The binding site on this 7,8-dihydroneopterin aldolase poses a problem of mixed chemistry. Its helices and loops set arginines and acidic side chains among alanines and leucines, so a partner has to cover nonpolar surface while accommodating charges of both signs. The candidate is a helical minibinder of 64 residues. All structures and outcomes here are predicted by a model, not measured in an experiment.

Target sequence: MHHRPLRALTSDNGHCASLFIRGLVIEAEIGAWPQERGRRQPIRLDLDLTVADRGDASDDLAQVVCYAAVADRVRTVVARGHINLVERLAHEIAGDLLLDTRILAVRIRIEKPQAIANADAAGIVVRRSRSRAPAAASRRTGFPIDAQP

Starting binder: SRRERLERSLEAAQKALGRVKRRHDEARRRHGERYEESAESAFSLARIRSFDDMIRTYKERLAQ

The binder meets the target with its first and third helices. Mutations are always in the binder, and each mutant is compared with the working design, the best found up to that point.

## Mutant 1: Phe43→Asn

Phe43→Asn strengthens the modelled interaction. The phenyl ring in helix 3 lies against target Leu61, Cys66 and Tyr67, whereas the small amide only grazes Leu61, Cys66 and Ala68. Less packing hardly explains a gain, though binder Met54 now reaches target Thr76. This mutant becomes the working design.

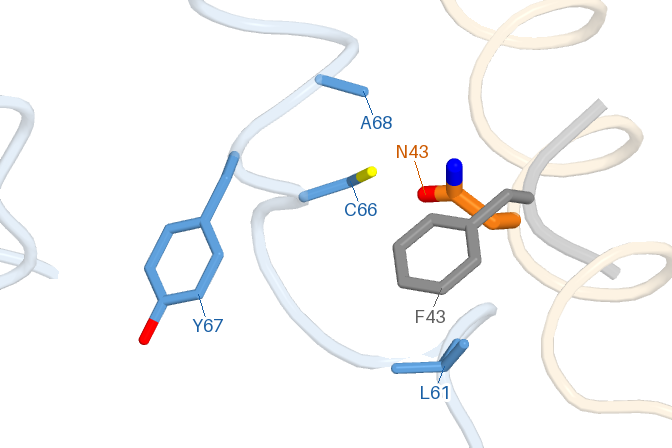
Phe43→Asn beside target Leu61, Cys66, Tyr67 and Ala68, with the old side chain gray, the new one orange and target residues blue. Each close-up shows one of several predicted models, with close polar atoms joined by dashes; only those that persist from model to model count as bonds in the text.

## Mutant 2: Ser9→Leu/Ala42→Ile

Ser9→Leu/Ala42→Ile gives a poorer predicted binder. Ser9, in helix 1, hydrogen-bonds to target Arg80 and the Thr76 backbone; leucine offers only nonpolar contact with Val77 and Arg80. In helix 3, Ile42 makes less contact with target Leu61 than alanine does. Binder Arg5 also loses its salt bridge to target Glu92. Either larger side chain may disturb the fit.

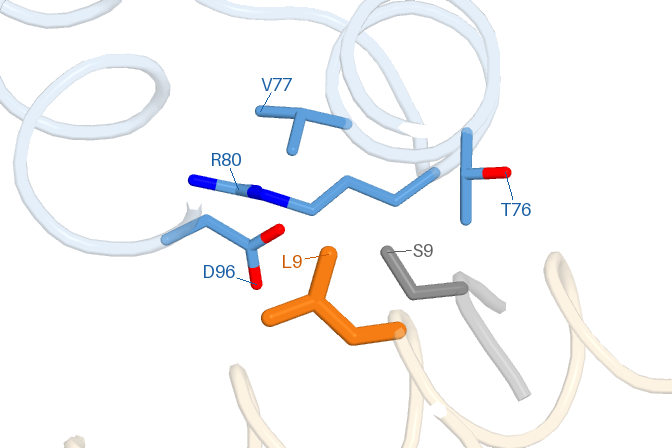
Ser9→Leu near target Thr76, Val77 and Arg80.

## Mutant 3: Arg47→His/Arg49→Val

With Arg47→His/Arg49→Val, the modelled interaction gets much weaker, and no reliable pose emerges. In the working design's helix 3, Arg47 rests on target Ala68 and pairs with Asp72, while Arg49 touches Ala62. Histidine is shorter and mostly neutral, so losing the salt bridge is a plausible cause, but valine could contribute.

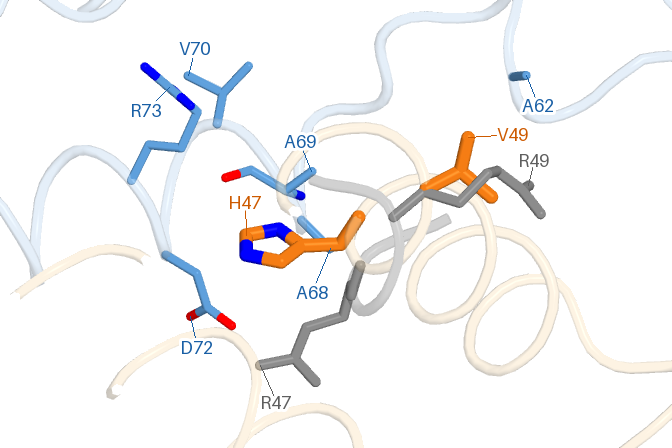
Arg47→His/Arg49→Val near target Ala62, Ala68 and Asp72.

## Mutant 4: Ala13→Arg/Met54→Glu

Ala13→Arg/Met54→Glu is expected to hurt severely, leaving the binder's placement uncertain. Ala13, in helix 1, just brushes target Thr76, and Met54, in helix 3, lies against Arg73 and Thr76. Both mutations bring charge to a spot served by nonpolar side chains, and their effects cannot be separated.

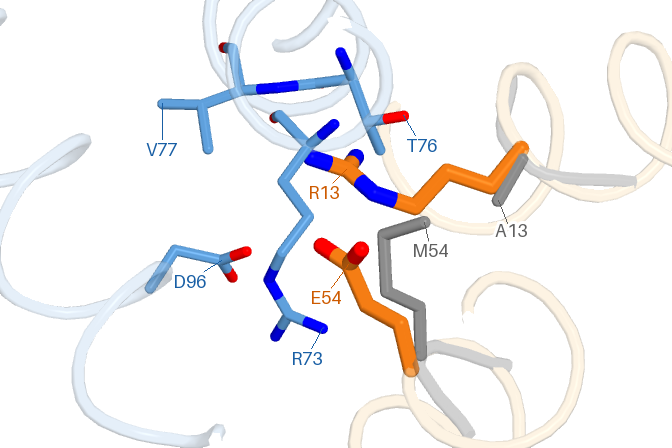
Ala13→Arg/Met54→Glu laid onto the earlier design's pose, near target Arg73 and Thr76.

## Mutant 5: Met54→Ala

Met54→Ala alone is predicted to be very harmful, and the model cannot dock the mutant with confidence. A methyl group cannot span target Arg73 and Thr76 as methionine does. Taken with the glutamate mutant, this suggests that the position needs both length and nonpolar character.

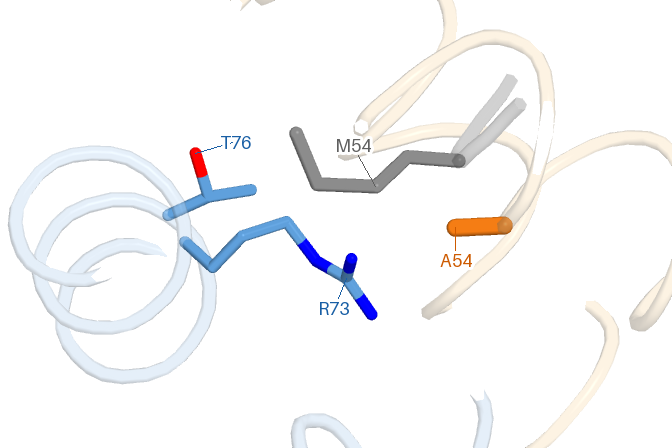
Met54→Ala beside target Arg73 and Thr76.

## Mutant 6: Arg8→Tyr

Arg8→Tyr makes a far poorer predicted binder, with no dependable pose. From helix 1, Arg8 lies along target Arg80 and hydrogen-bonds to its backbone. A rigid phenol probably cannot reproduce the reach of a flexible chain tipped with hydrogen-bond donors.

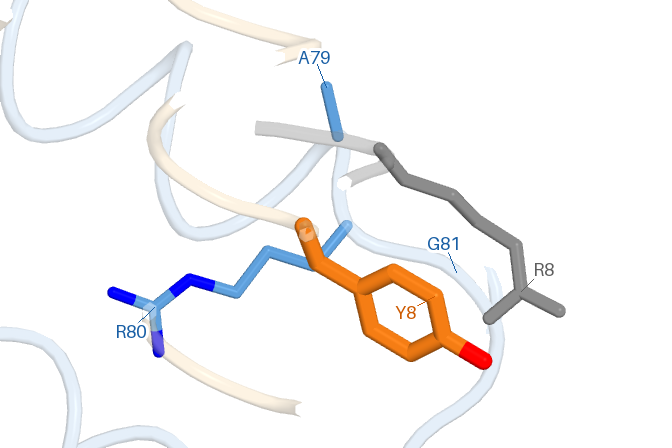
Arg8→Tyr near target Ala79, Arg80 and Gly81.

## Mutant 7: Arg5→Leu/Arg47→Ile

The modelled interaction weakens sharply with Arg5→Leu/Arg47→Ile, and the pose becomes unresolved. Arg5, in helix 1, touches target Arg80, hydrogen-bonds to the backbone of Gly81 and His82, and pairs with Glu92. Arg47 pairs with target Asp72. Hydrocarbon side chains can supply none of these polar interactions, though which loss matters more is unclear.

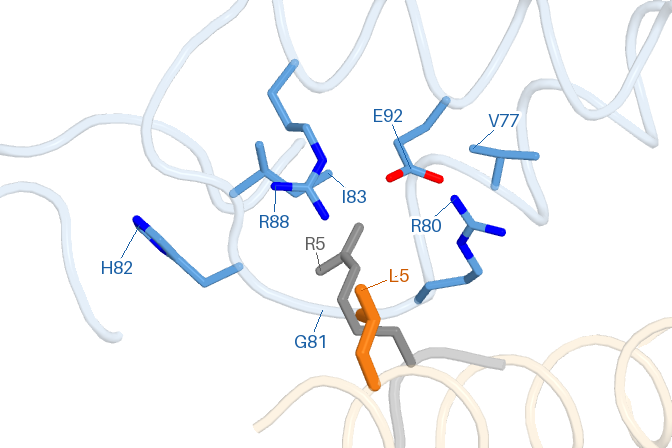
Arg5→Leu near target Arg80, Gly81, His82 and Glu92.

## Mutant 8: Arg61→His

Arg61→His is expected to hurt. Near the end of helix 3, arginine only skims target Leu99, while histidine settles against it. However, the binder shifts, and Arg5 and Ser9 lose their hydrogen bonds to the target backbone. The local gain apparently does not pay for the rearrangement.

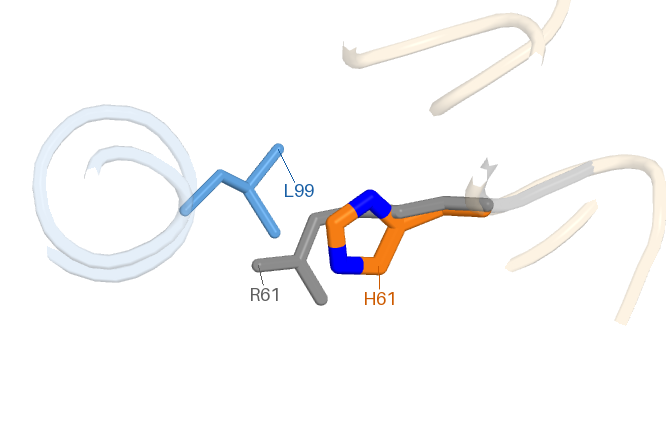
Arg61→His beside target Leu99, with the old binder laid onto the new pose.

## Mutant 9: Arg8→Thr/Tyr58→Phe

Arg8→Thr/Tyr58→Phe is predicted to be strongly harmful, and no convincing complex forms in the model. Threonine is probably too short for Arg8's bond to the target Arg80 backbone. Tyr58, in helix 3, contacts target Thr76 and Asp96, and phenylalanine lacks the hydroxyl that bonds to the aspartate. Either loss could be responsible.

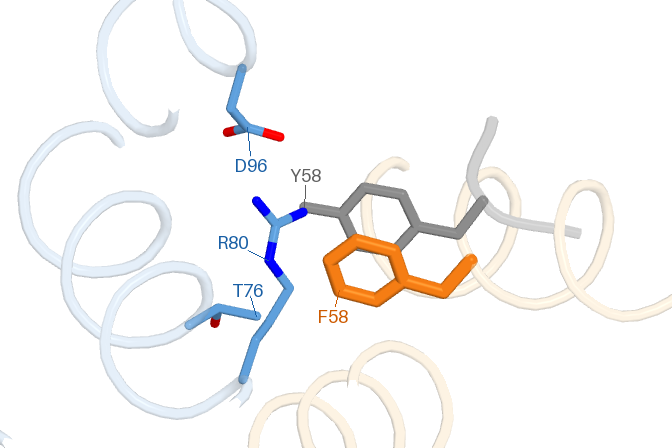
Tyr58→Phe among target Thr76, Arg80 and Asp96.

## Mutant 10: Arg5→Glu

Arg5→Glu greatly weakens the modelled interaction and leaves no trustworthy pose. A carboxylate replaces the positive group that pairs with target Glu92 and donates hydrogen bonds to the Gly81 and His82 backbone. Attraction presumably turns into repulsion.

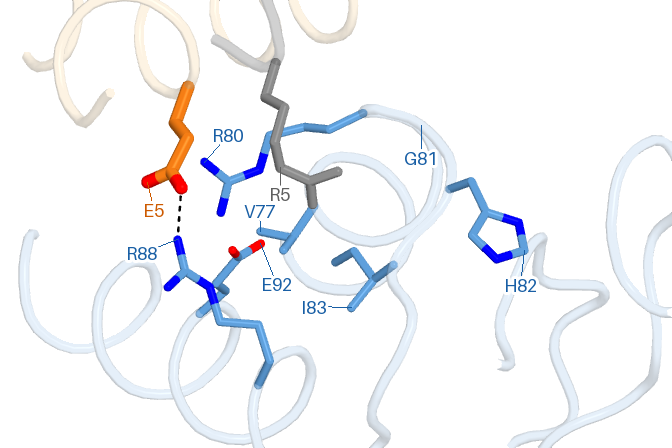
Arg5→Glu near target Arg80, Gly81, His82 and Glu92.

## Mutant 11: Arg5→Gln/Ala39→Ile

Arg5→Gln/Ala39→Ile yields a poorer predicted binder. Glutamine keeps the contact with target Arg80 but loses the salt bridge and both backbone bonds. Position 39, in helix 3, scarcely meets target Leu61 with either side chain. The contacts point to position 5, where a neutral amide seems less disruptive than an acid, although isoleucine's role is not isolated.

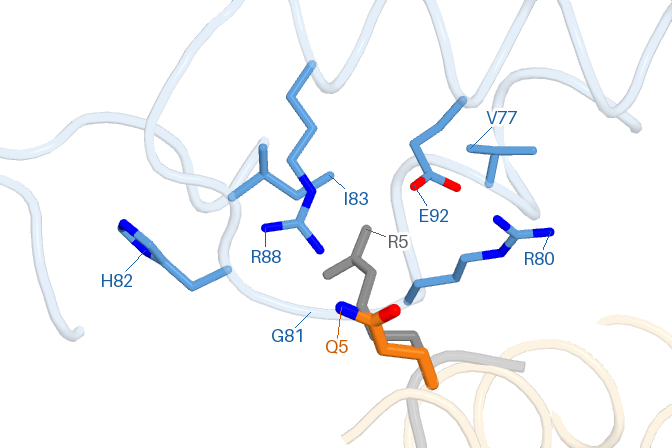
Arg5→Gln near target Arg80, Gly81, His82 and Glu92.

## Mutant 12: Arg8→Gln

The modelled interaction gets weaker with Arg8→Gln. Glutamine still lies against target Arg80 but misses its backbone. The pose moves, and binder Arg5 and Ser9 also lose their bonds to the target backbone. A flexible polar chain appears to be a closer substitute than tyrosine, without matching arginine.

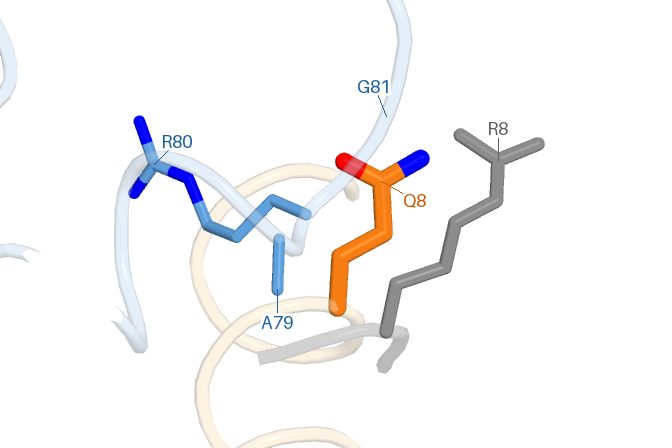
Arg8→Gln near target Ala79, Arg80 and Gly81.

## Mutant 13: Phe51→Ile

Phe51→Ile is expected to hurt badly, and the model finds no secure placement. Phe51, in helix 3, rests against target Asp72. Shorter, β-branched isoleucine is also hydrophobic, so the ring's shape or reach is probably what counts.

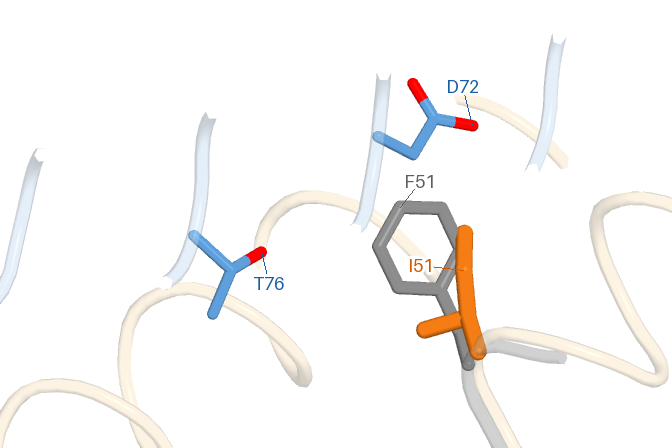
Phe51→Ile beside target Asp72 and Thr76.

## Mutant 14: Phe51→Tyr

Phe51→Tyr is predicted to be harmful. The ring stays against target Asp72 and adds a hydrogen bond to it, while binder Ala42 loses contact with target Leu61. The contacts do not clearly explain the decline; the new bond may not repay the cost of stripping water from its partners.

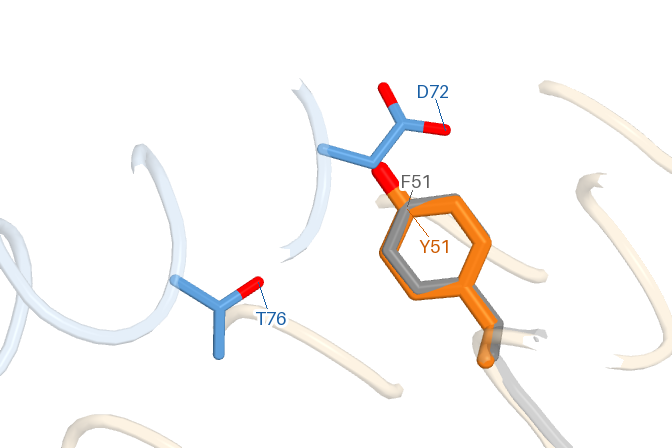
Phe51→Tyr beside target Asp72 and Thr76.

## Mutant 15: Asn43→Gln

Asn43→Gln produces a better predicted binder. Asparagine only grazes target Leu61, Cys66 and Ala68, but glutamine, one methylene longer, sits against Ala68. Since both amides outperform phenylalanine, the position seems to suit a polar side chain, preferably one with some reach. This mutant is the new working design.

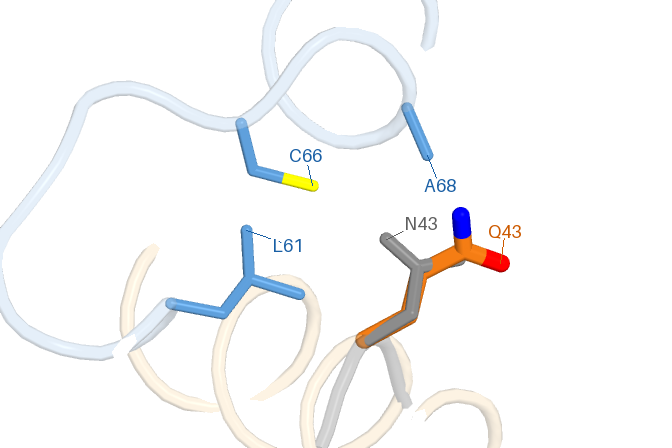
Asn43→Gln near target Leu61, Cys66 and Ala68.

## Mutant 16: Ser9→Ala/Arg61→Trp

Ser9→Ala/Arg61→Trp is expected to help, and both mutations are kept. Ala9 gives up serine's hydrogen bonds but still touches target Arg80. Where Arg61 only skims target Leu99, tryptophan nestles against Leu99, Gly142, Phe143 and Pro144 and hydrogen-bonds to the backbone of Arg139 and Gly142. Binder Arg2 and Leu6 also meet target Phe143, although Arg5 loses its backbone bonds.

The large indole plausibly engages a loop that histidine does not reach, but neither mutation is tested alone. The result also suggests that Leu9's bulk, or the accompanying Ile42, mattered more in mutant 2 than the missing hydroxyl.

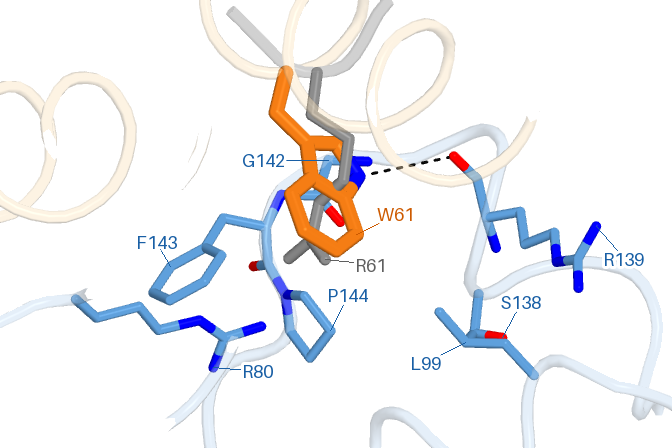
Arg61→Trp among target Leu99, Arg139, Gly142, Phe143 and Pro144.

## The resulting design

The best design carries Ser9→Ala/Phe43→Gln/Arg61→Trp. It is a far better predicted binder than the starting sequence, and its interface is modelled with confidence.

Final binder: SRRERLERALEAAQKALGRVKRRHDEARRRHGERYEESAESAQSLARIRSFDDMIRTYKEWLAQ

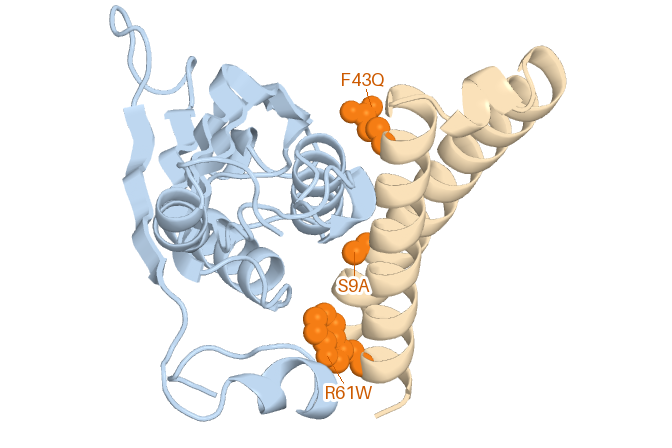
The whole final complex, with the target pale blue, the binder pale orange and side chains that differ from the start as orange spheres.

## What the target asks of a binder

The predictions favor arginines at binder positions 5, 8 and 47, which in the final model pair with target Glu92, Glu29 and Asp72, respectively. Between these charges, they favor Phe51 against target Asp72 and the long, nonpolar Met54 across Asp72, Arg73 and Thr76. Tyr58 ends up against target Thr76 and hydrogen-bonded to Arg80, though the evidence for it, as for Arg47, comes only from double mutants.

They also favor glutamine at binder position 43 and the combination of a small residue at 9 with tryptophan at 61, reaching the target's Gly142–Pro144 loop. They argue against an acid at 5, replacing arginine at 8, shortening 54, and either isoleucine or tyrosine at 51. An extra local contact or hydrogen bond does not by itself make a better predicted binder.